User: The target is endoribonuclease YbeY from Rickettsiaceae: MKITVEIAFAEQEWDSYPEINKKQISLVVSDIMQRYKNFAKVQEFELSVLLTNNKQMQDLNKKFRQKDATTNVLSFSDVPIHWEQILEFEPYLDYMYLGDVAFGYETIKAEAAVAGIKFMDHFVHLLIHSILHLIGYDHMDDHSATIMQDLEIEILKRFSIASPY

The starting design is a 64-residue minibinder: MRRRPVSIRELKEEVRRAVYASRGDRDEFLRKIGEIFGLDSMSDREFSLLLVFYYIFKALYESQ

A model of the two together, with the target as the first chain:
Amino acid sequence: MKITVEIAFAEQEWDSYPEINKKQISLVVSDIMQRYKNFAKVQEFELSVLLTNNKQMQDLNKKFRQKDATTNVLSFSDVPIHWEQILEFEPYLDYMYLGDVAFGYETIKAEAAVAGIKFMDHFVHLLIHSILHLIGYDHMDDHSATIMQDLEIEILKRFSIASPY
Amino acid sequence: MRRRPVSIRELKEEVRRAVYASRGDRDEFLRKIGEIFGLDSMSDREFSLLLVFYYIFKALYESQ
């Protein structure tokens, strides 16, 4: 399984975190996708990541209006599935585009500070959260939220990050 | 001649080309990309992907 990641740094303050790179993001994507037998057969996945500021996040969120007020991360899925049907989905084995994810620096930093957690731990959690959204997870009700959160906790453990819940 | 994108990979590449050709200028980008795709016929999802790709490639262009 090859993971191709395009990262655009659109906010200078992201430069303070060299841990955020193609290799780190690829490891997270690979860990998630290998949990599903059908996705584990895919030769290549591609993801695009925009590391930006609140101004660009607000512009993107405006175009998607009718969303809730969260501006920390936006996920733009290209995978036509809901989490309940993941194992029934037949992917293209050569290549799949997962979608795009945009991260707003200022909101993420403020959330980490309020929660008393490391910025990098919060970012990795939001990265996992966003990738699960790309493959059809949601938290629209208590059941779907519990399933998604339990999976996030399990994945975070593999990266030595404590449960945020 | 305006058309819909055939694939996400095609949309991404055309946006990349248009951003670099416009040197990141938003108005020139929209003009160039509009000559290739029918922007008024794009779904909300397609237009959202176009906009995300614009910001990605604008940032990459400006970092050079």
């Amino acid at each position: 399984m090859k993971i191709t990641v395009e990262i655009a740094f659109a906010e200078q303050e992201w430069d303070s975190y060299p841990e955020i790179n193609k290799k780190q993001i690829s490891l997270v994507v690979s860990d998630i996708m290998q949990r599903y037998k059908n996705f584990a057969k895919v030769q290549e996945f591609e993801l695009s990541v925009l590391l930006t500021n609140n101004k660009q996040m607000q512009d993107l969120n405006k175009k998607f209006r009718q969303k809730d007020a969260t501006t920390n991360v936006l996920s733009f899925s290209d995978v036509p599935i809901h989490w309940e049907q993941i194992l029934e989905f037949e992917p293209y084995l050569d290549y799949m585009y997962l979608g795009d994810v945009a991260f707003g620096y200022e909101t993420i930093k403020a959330e980490a500070a309020v929660a008393g957690i490391k910025f990098m731990d919060h970012f990795v959690h939001l990265l996992i959260h966003s990738i699960l959204h790309l493959i059809g997870y949601d938290h629209m009700d208590d059941h779907s939220a519990t399933i998604m959160q339990d999976l996030e906790i399990e994945i975070l453990k593999r990266f030595s990050i404590a449960s945020p819940y | 001649m305006r058309r819909r994108p055939v694939s996400i990979r095609e949309l991404k590449e055309e946006v990349r080309r248009a951003v670099y050709a416009s040197r990141g200028d938003r108005d020139e980008f929209l003009r160039k990309i509009g000559e290739i795709f029918g922007l008024d016929s794009m779904s909300d999802r397609e237009f959202s992907l176009l906009l995300v790709f614009y910001y990605i490639f604008k940032a990459l262009y400006e970092s050079q």

How does it sit?

Expert: All structures and binding effects here are computed, not measured in a laboratory. The binder's third helix lies between the target's strands and a helix spanning Q56 to F64. Binder V52, F53, I56 and L60 face the strands, while L51 and Y55 meet the target helix. From the binder's first helix, K12 and R16 form salt bridges with target E6.

User: What does I8→F/K12→M/R45→S/S48→R do?

Expert: It is predicted to diminish binding, so the starting design remains the parent sequence. The model cannot place the variant reliably. Binder K12 gives up the charge that pairs with target E6 and E46, and R45 the charge that pairs with D78, while positions 8 and 48 gain bulk. Any of these could be responsible.

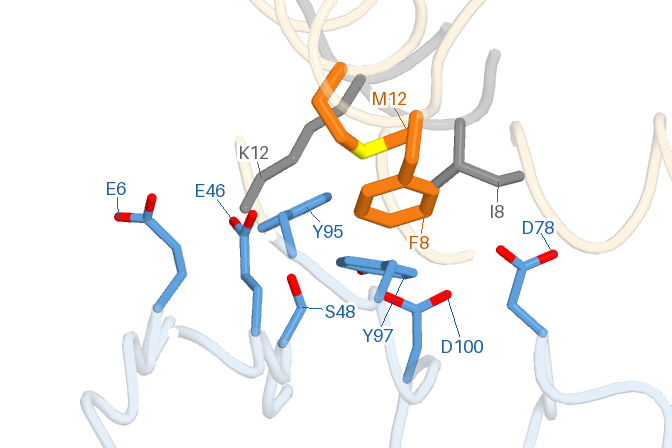
I8→F/K12→M overlaid on the parent's pose near target E6, E46, D78 and Y97, with old side chains gray, new ones orange and target residues blue. Only one of the repeated predictions is pictured each time, with dashes for its possible hydrogen bonds; the text follows the consensus of the predictions, so the two can differ.

User: What about R16→H?

Expert: Predicted binding diminishes, and no dependable pose emerges. Histidine is shorter and mostly uncharged, so it probably cannot replace arginine's salt bridge to target E6.

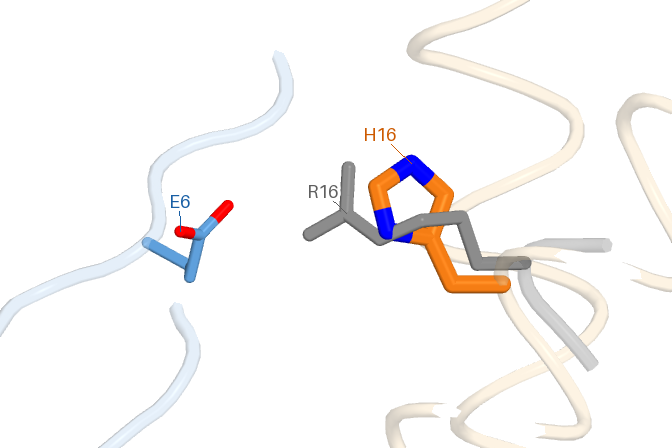
R16→H beside target E6.

User: And R16→L?

Expert: This too is predicted to diminish binding, with the placement again uncertain. Leucine offers target E6 no charge, so both rounds suggest that arginine helps anchor this parent sequence.

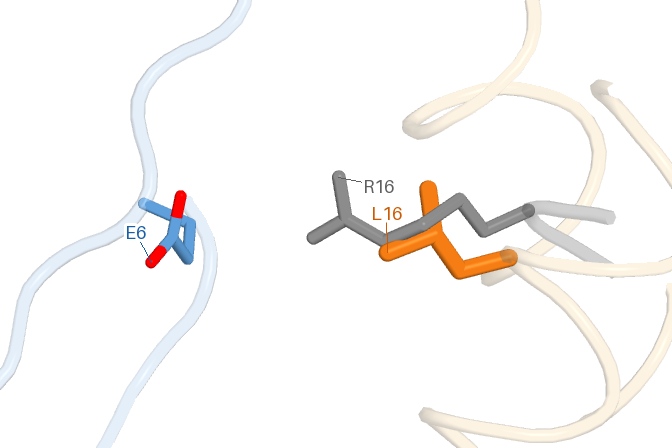
R16→L shown with target E6.

User: How does S48→I fare?

Expert: Predicted binding is essentially unchanged, and the substitution is not kept. Like serine, isoleucine rests against target F64 and F76. Binder K12 gains contact with target E6 and F47 with K63, while R16 loses its salt bridge, so that bridge is apparently dispensable in some settings.

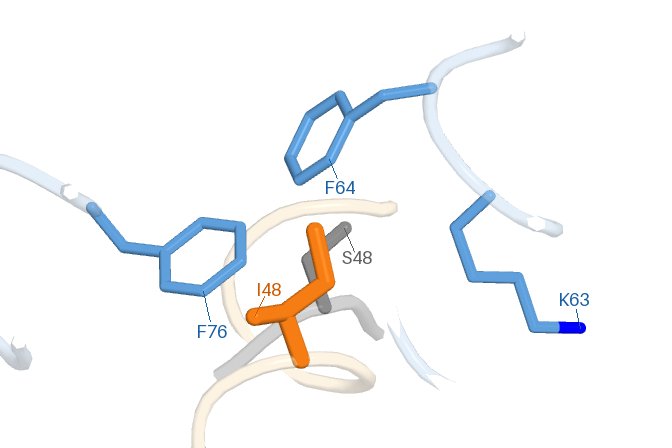
S48→I among target K63, F64 and F76.

User: What happens with R45→A/L49→N/V52→L/L60→W?

Expert: The set is predicted to diminish binding, and the model settles on no clear pose. Alanine cannot keep binder R45's salt bridge to target D78. Position 49, which grazes target F76 and D100, turns polar, and positions 52 and 60 grow against the strands. Their effects cannot be separated.

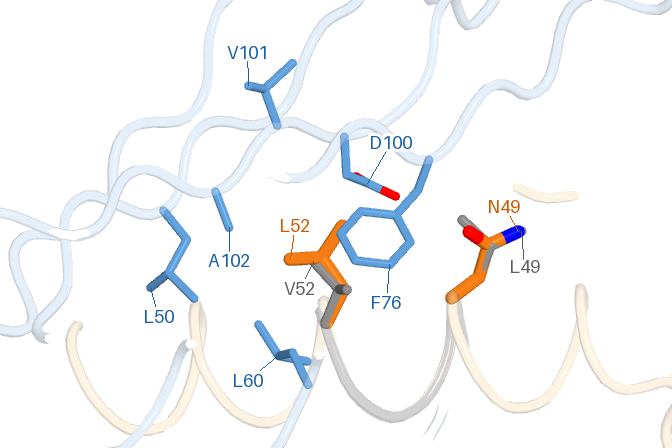
V52→L/L49→N overlaid on the parent's pose near target L50, F76 and D100.

User: And I56→F?

Expert: A large boost in binding is predicted, and this becomes the parent sequence. In the middle of the binder's third helix, isoleucine touches target A8 and L50. Phenylalanine keeps both and extends to E6, S48 and V49, suggesting that its flat ring covers strand surface left unfilled before.

Other contacts shift too. Binder K12 trades target E6 and E46 for D100, F47 meets K63, and binder S48 hydrogen-bonds to the K63 backbone, while I8 leaves Y97.

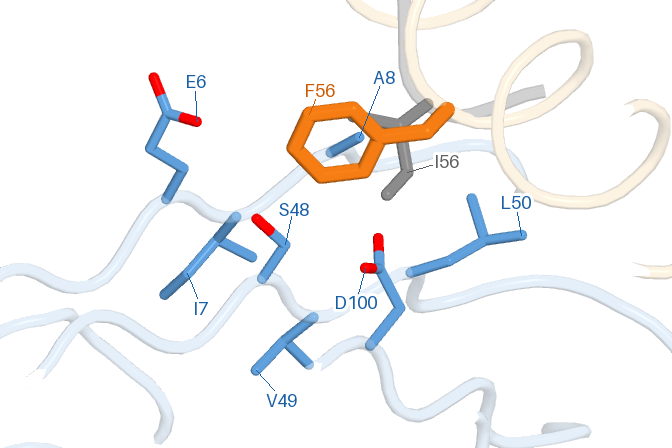
I56→F against target E6, A8, S48, V49 and L50.

User: What does V52→D do?

Expert: It is predicted to diminish binding sharply, leaving no trustworthy pose. Valine nestles against target L60 and F76. Burying a carboxylate between these nonpolar side chains would strip away its water without supplying a partner, a likely reason for the loss.

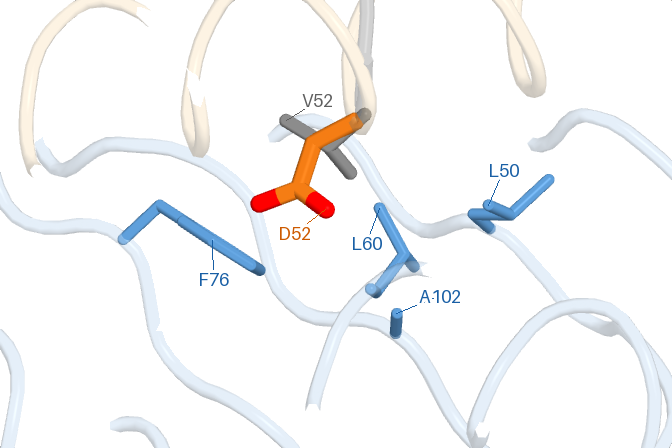
V52→D overlaid on the parent's pose near target L50, L60 and F76.

User: How about Y55→Q?

Expert: Predicted binding diminishes greatly, and the binder's placement becomes unclear. Tyrosine lies along target Q56, D59 and L60 and hydrogen-bonds to D59. Glutamine can also form hydrogen bonds, but probably lacks the reach and broad ring surface to do both jobs.

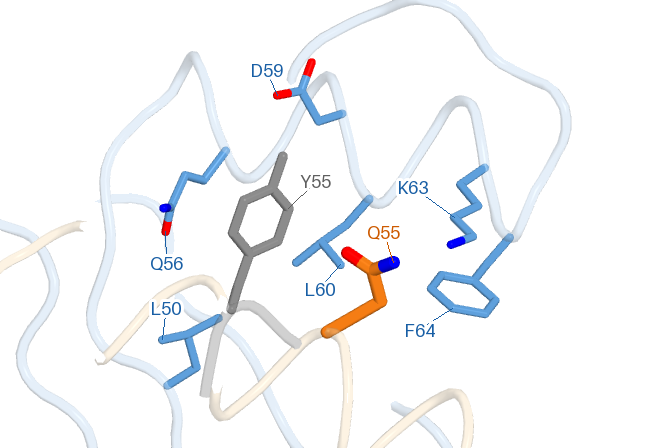
Y55→Q beside target Q56, D59 and L60.

User: And R45→I?

Expert: This is predicted to diminish binding severely. Arginine hydrogen-bonds to the backbone of target S77, whereas isoleucine has no side-chain donor and makes no lasting contact. Binder K12 swings from target D100 back to E6 and E46, and R16 regains E6, but these salt bridges apparently do not compensate.

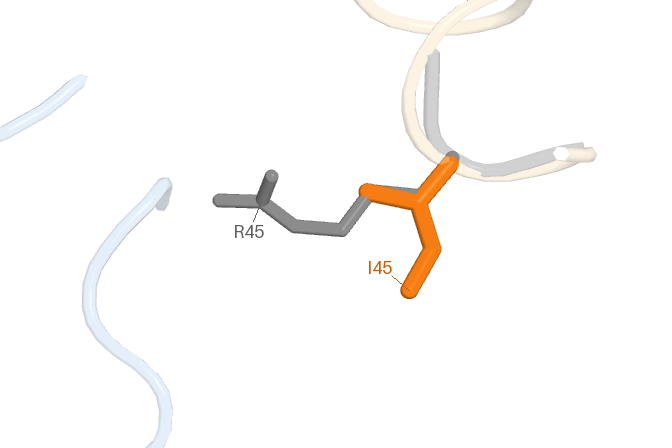
R45→I with the parent laid onto the variant's pose and no target residue near enough to draw.

User: What comes of L51→A?

Expert: Binding is predicted to diminish steeply. Leucine only brushes target D59, L60 and K63, and alanine keeps just a light touch on L60. However, binder F47 also loses K63, and binder S48 loses its hydrogen bonds to the backbone of target K63 and F64. Leucine may therefore help seat this whole stretch against the target helix.

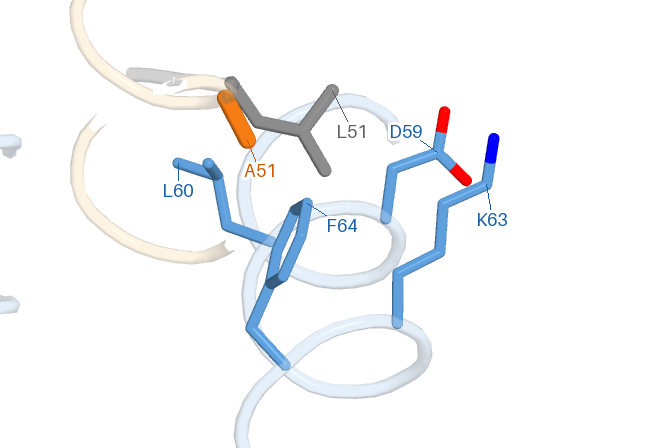
L51→A facing target D59, L60 and K63.

User: What about R9→Q/K12→S/S48→Q/L60→G?

Expert: Together they are predicted to diminish binding heavily, with no reliable pose. The substitutions disturb binder R9's hydrogen bond to target Y95, K12's salt bridge to D100 and S48's fit against K63 and F64. Glycine also removes the side chain touching target A8 and may loosen the helix. No single cause stands out.

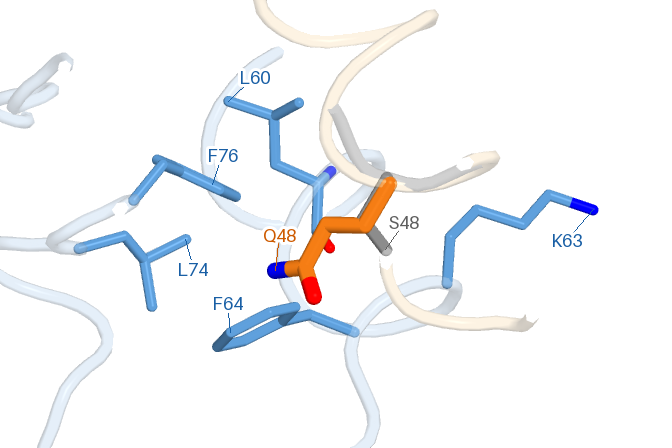
S48→Q overlaid on the parent's pose near target K63, F64 and F76.

User: And F56→V?

Expert: The prediction is for greatly diminished binding, without a settled pose. Valine is presumably too short to cover the target's E6, A8 and S48 to L50 as the ring does, which fits phenylalanine's advantage over isoleucine.

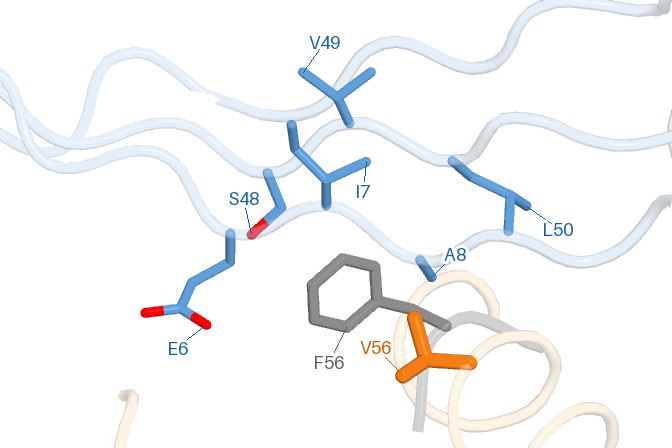
F56→V against target E6, A8, S48 and L50.

User: What does G38→D/D44→N/S48→A/V52→L do?

Expert: It is predicted to boost binding, and all four substitutions enter the parent sequence. Binder L52 keeps valine's contacts with target L60 and F76 and adds L50 and D100. A48 stays against target K63 and F64, though without serine's hydrogen bonds. N44 only skims K63 and Q66, and loop position 38 makes no lasting contact before or after.

Fuller packing by leucine is a plausible explanation, but it is not isolated, and V52→L also belongs to an earlier set with diminished predicted binding.

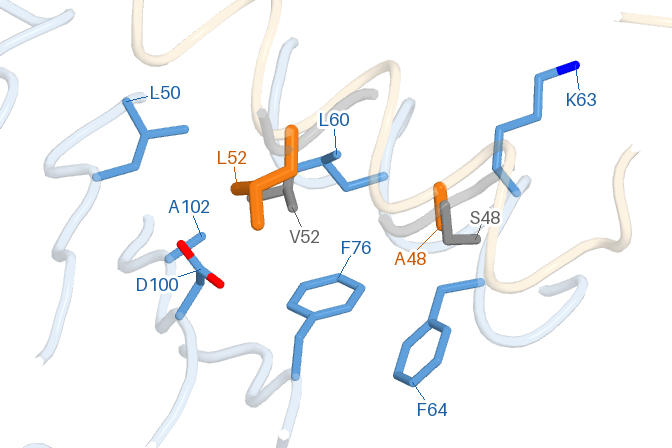
V52→L/S48→A among target L50, L60, K63, F64, F76 and D100.

User: How does R9→K fare?

Expert: Predicted binding stays about level, so the parent sequence stands. Arginine now only grazes target Y95, and lysine loses that contact, suggesting it contributes little here. Elsewhere, binder A48 picks up target F76 and F56 picks up I7, to no clear benefit.

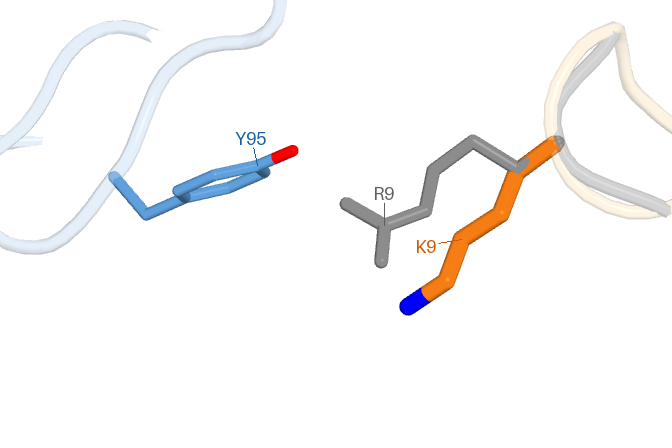
R9→K near target Y95.

User: What happens with K12→V/N44→W/R45→T/F56→L?

Expert: Binding is predicted to diminish drastically, and the pose is unresolved. Valine cannot keep binder K12's salt bridges to target E6 and D100, threonine is probably too short to reach S77, leucine replaces the ring on the strands, and tryptophan adds bulk near K63 and Q66. The loss fits the single substitutions at 45 and 56 but cannot be apportioned.

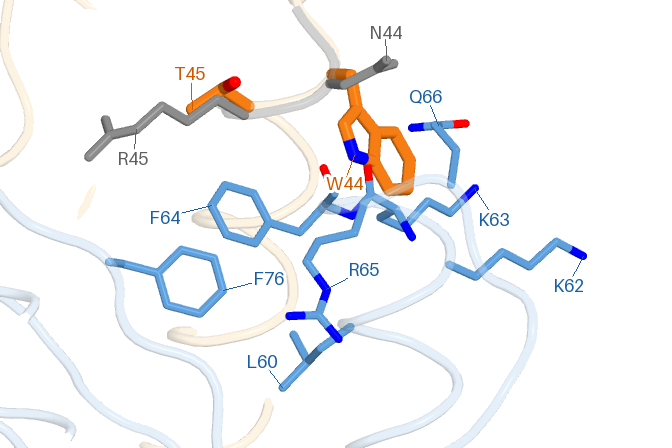
N44→W/R45→T overlaid on the parent's pose near target K63, F64 and Q66.

User: And E62→D?

Expert: No appreciable change in binding is predicted, and it is not adopted. Neither side chain, near the end of the binder's third helix, holds any contact with the target, and the charge is the same.

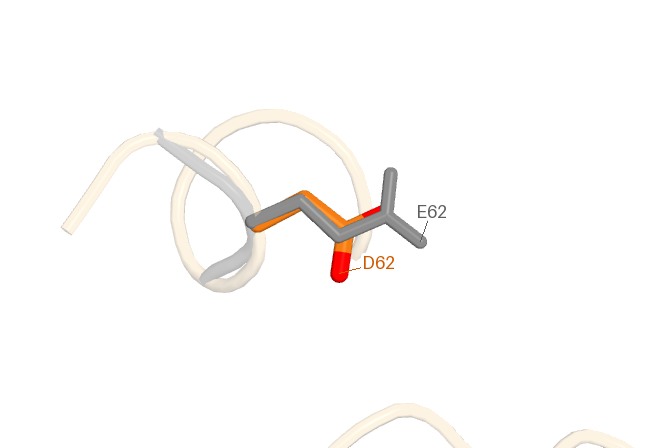
E62→D, with no target residue close enough to draw.

User: What about I8→L/R45→N/F47→M/A48→K?

Expert: This combination is predicted to diminish binding markedly. Binder L8 keeps target D78 and adds Y97, but N45 gives up arginine's contact with F64 and hydrogen bond to S77, merely brushing F76. M47 moves from target K63 to F64, and K48 leaves both for F76. A weaker hold around K63 and S77 may be the cause, though no substitution is isolated.

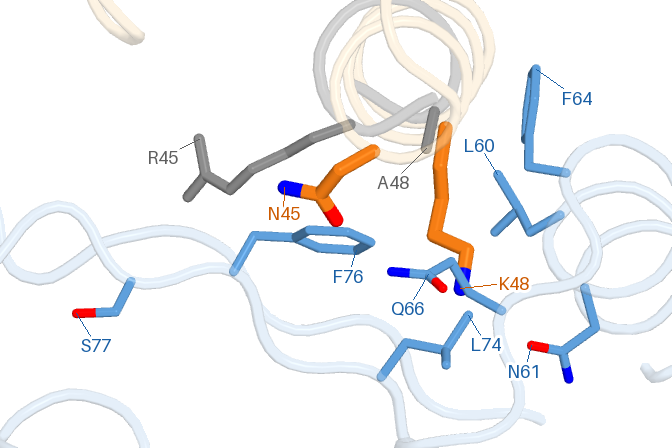
A48→K/R45→N near target F64, F76 and S77.

User: Which design comes out best overall?

Expert: The one carrying G38→D/D44→N/S48→A/V52→L/I56→F, which has a confidently modelled interface and is predicted to bind far better than the start.

Its sequence is: MRRRPVSIRELKEEVRRAVYASRGDRDEFLRKIGEIFDLDSMSNREFALLLLFYYFFKALYESQ

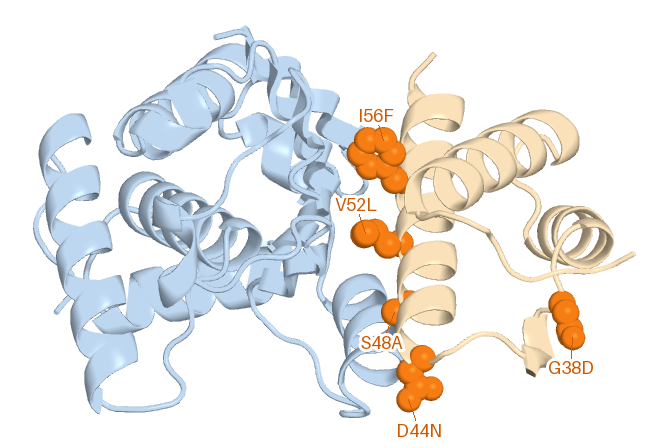
The final complex, with the target pale blue, the binder pale orange and side chains that differ from the start as orange spheres.

User: So what does this target want from a binder?

Expert: The predictions favor a helix with a largely nonpolar face set between the target's strands and helix. The clearest preferences are phenylalanine at binder position 56, spread over target A8 and S48 to L50, and tyrosine at 55, hydrogen-bonded to D59. Position 51 favors leucine against the target helix, and 52 a nonpolar side chain beside target L60 and F76, with leucine in the best design.

Around that core, the predictions favor arginine at 45, reaching the target's S77 backbone. Binder K12 pairs with target E6 and D100, although it is never changed alone, and R16 appears to matter in the starting design. Position 48 accommodates serine, alanine or isoleucine, while longer polar residues there appear only in sets with diminished predicted binding. Positions 9 and 62 tolerate conservative substitutions.

The changes to avoid, by these predictions, are burying an acid at 52, shrinking 51 or 56, and giving up the tyrosine at 55 or the arginine at 45.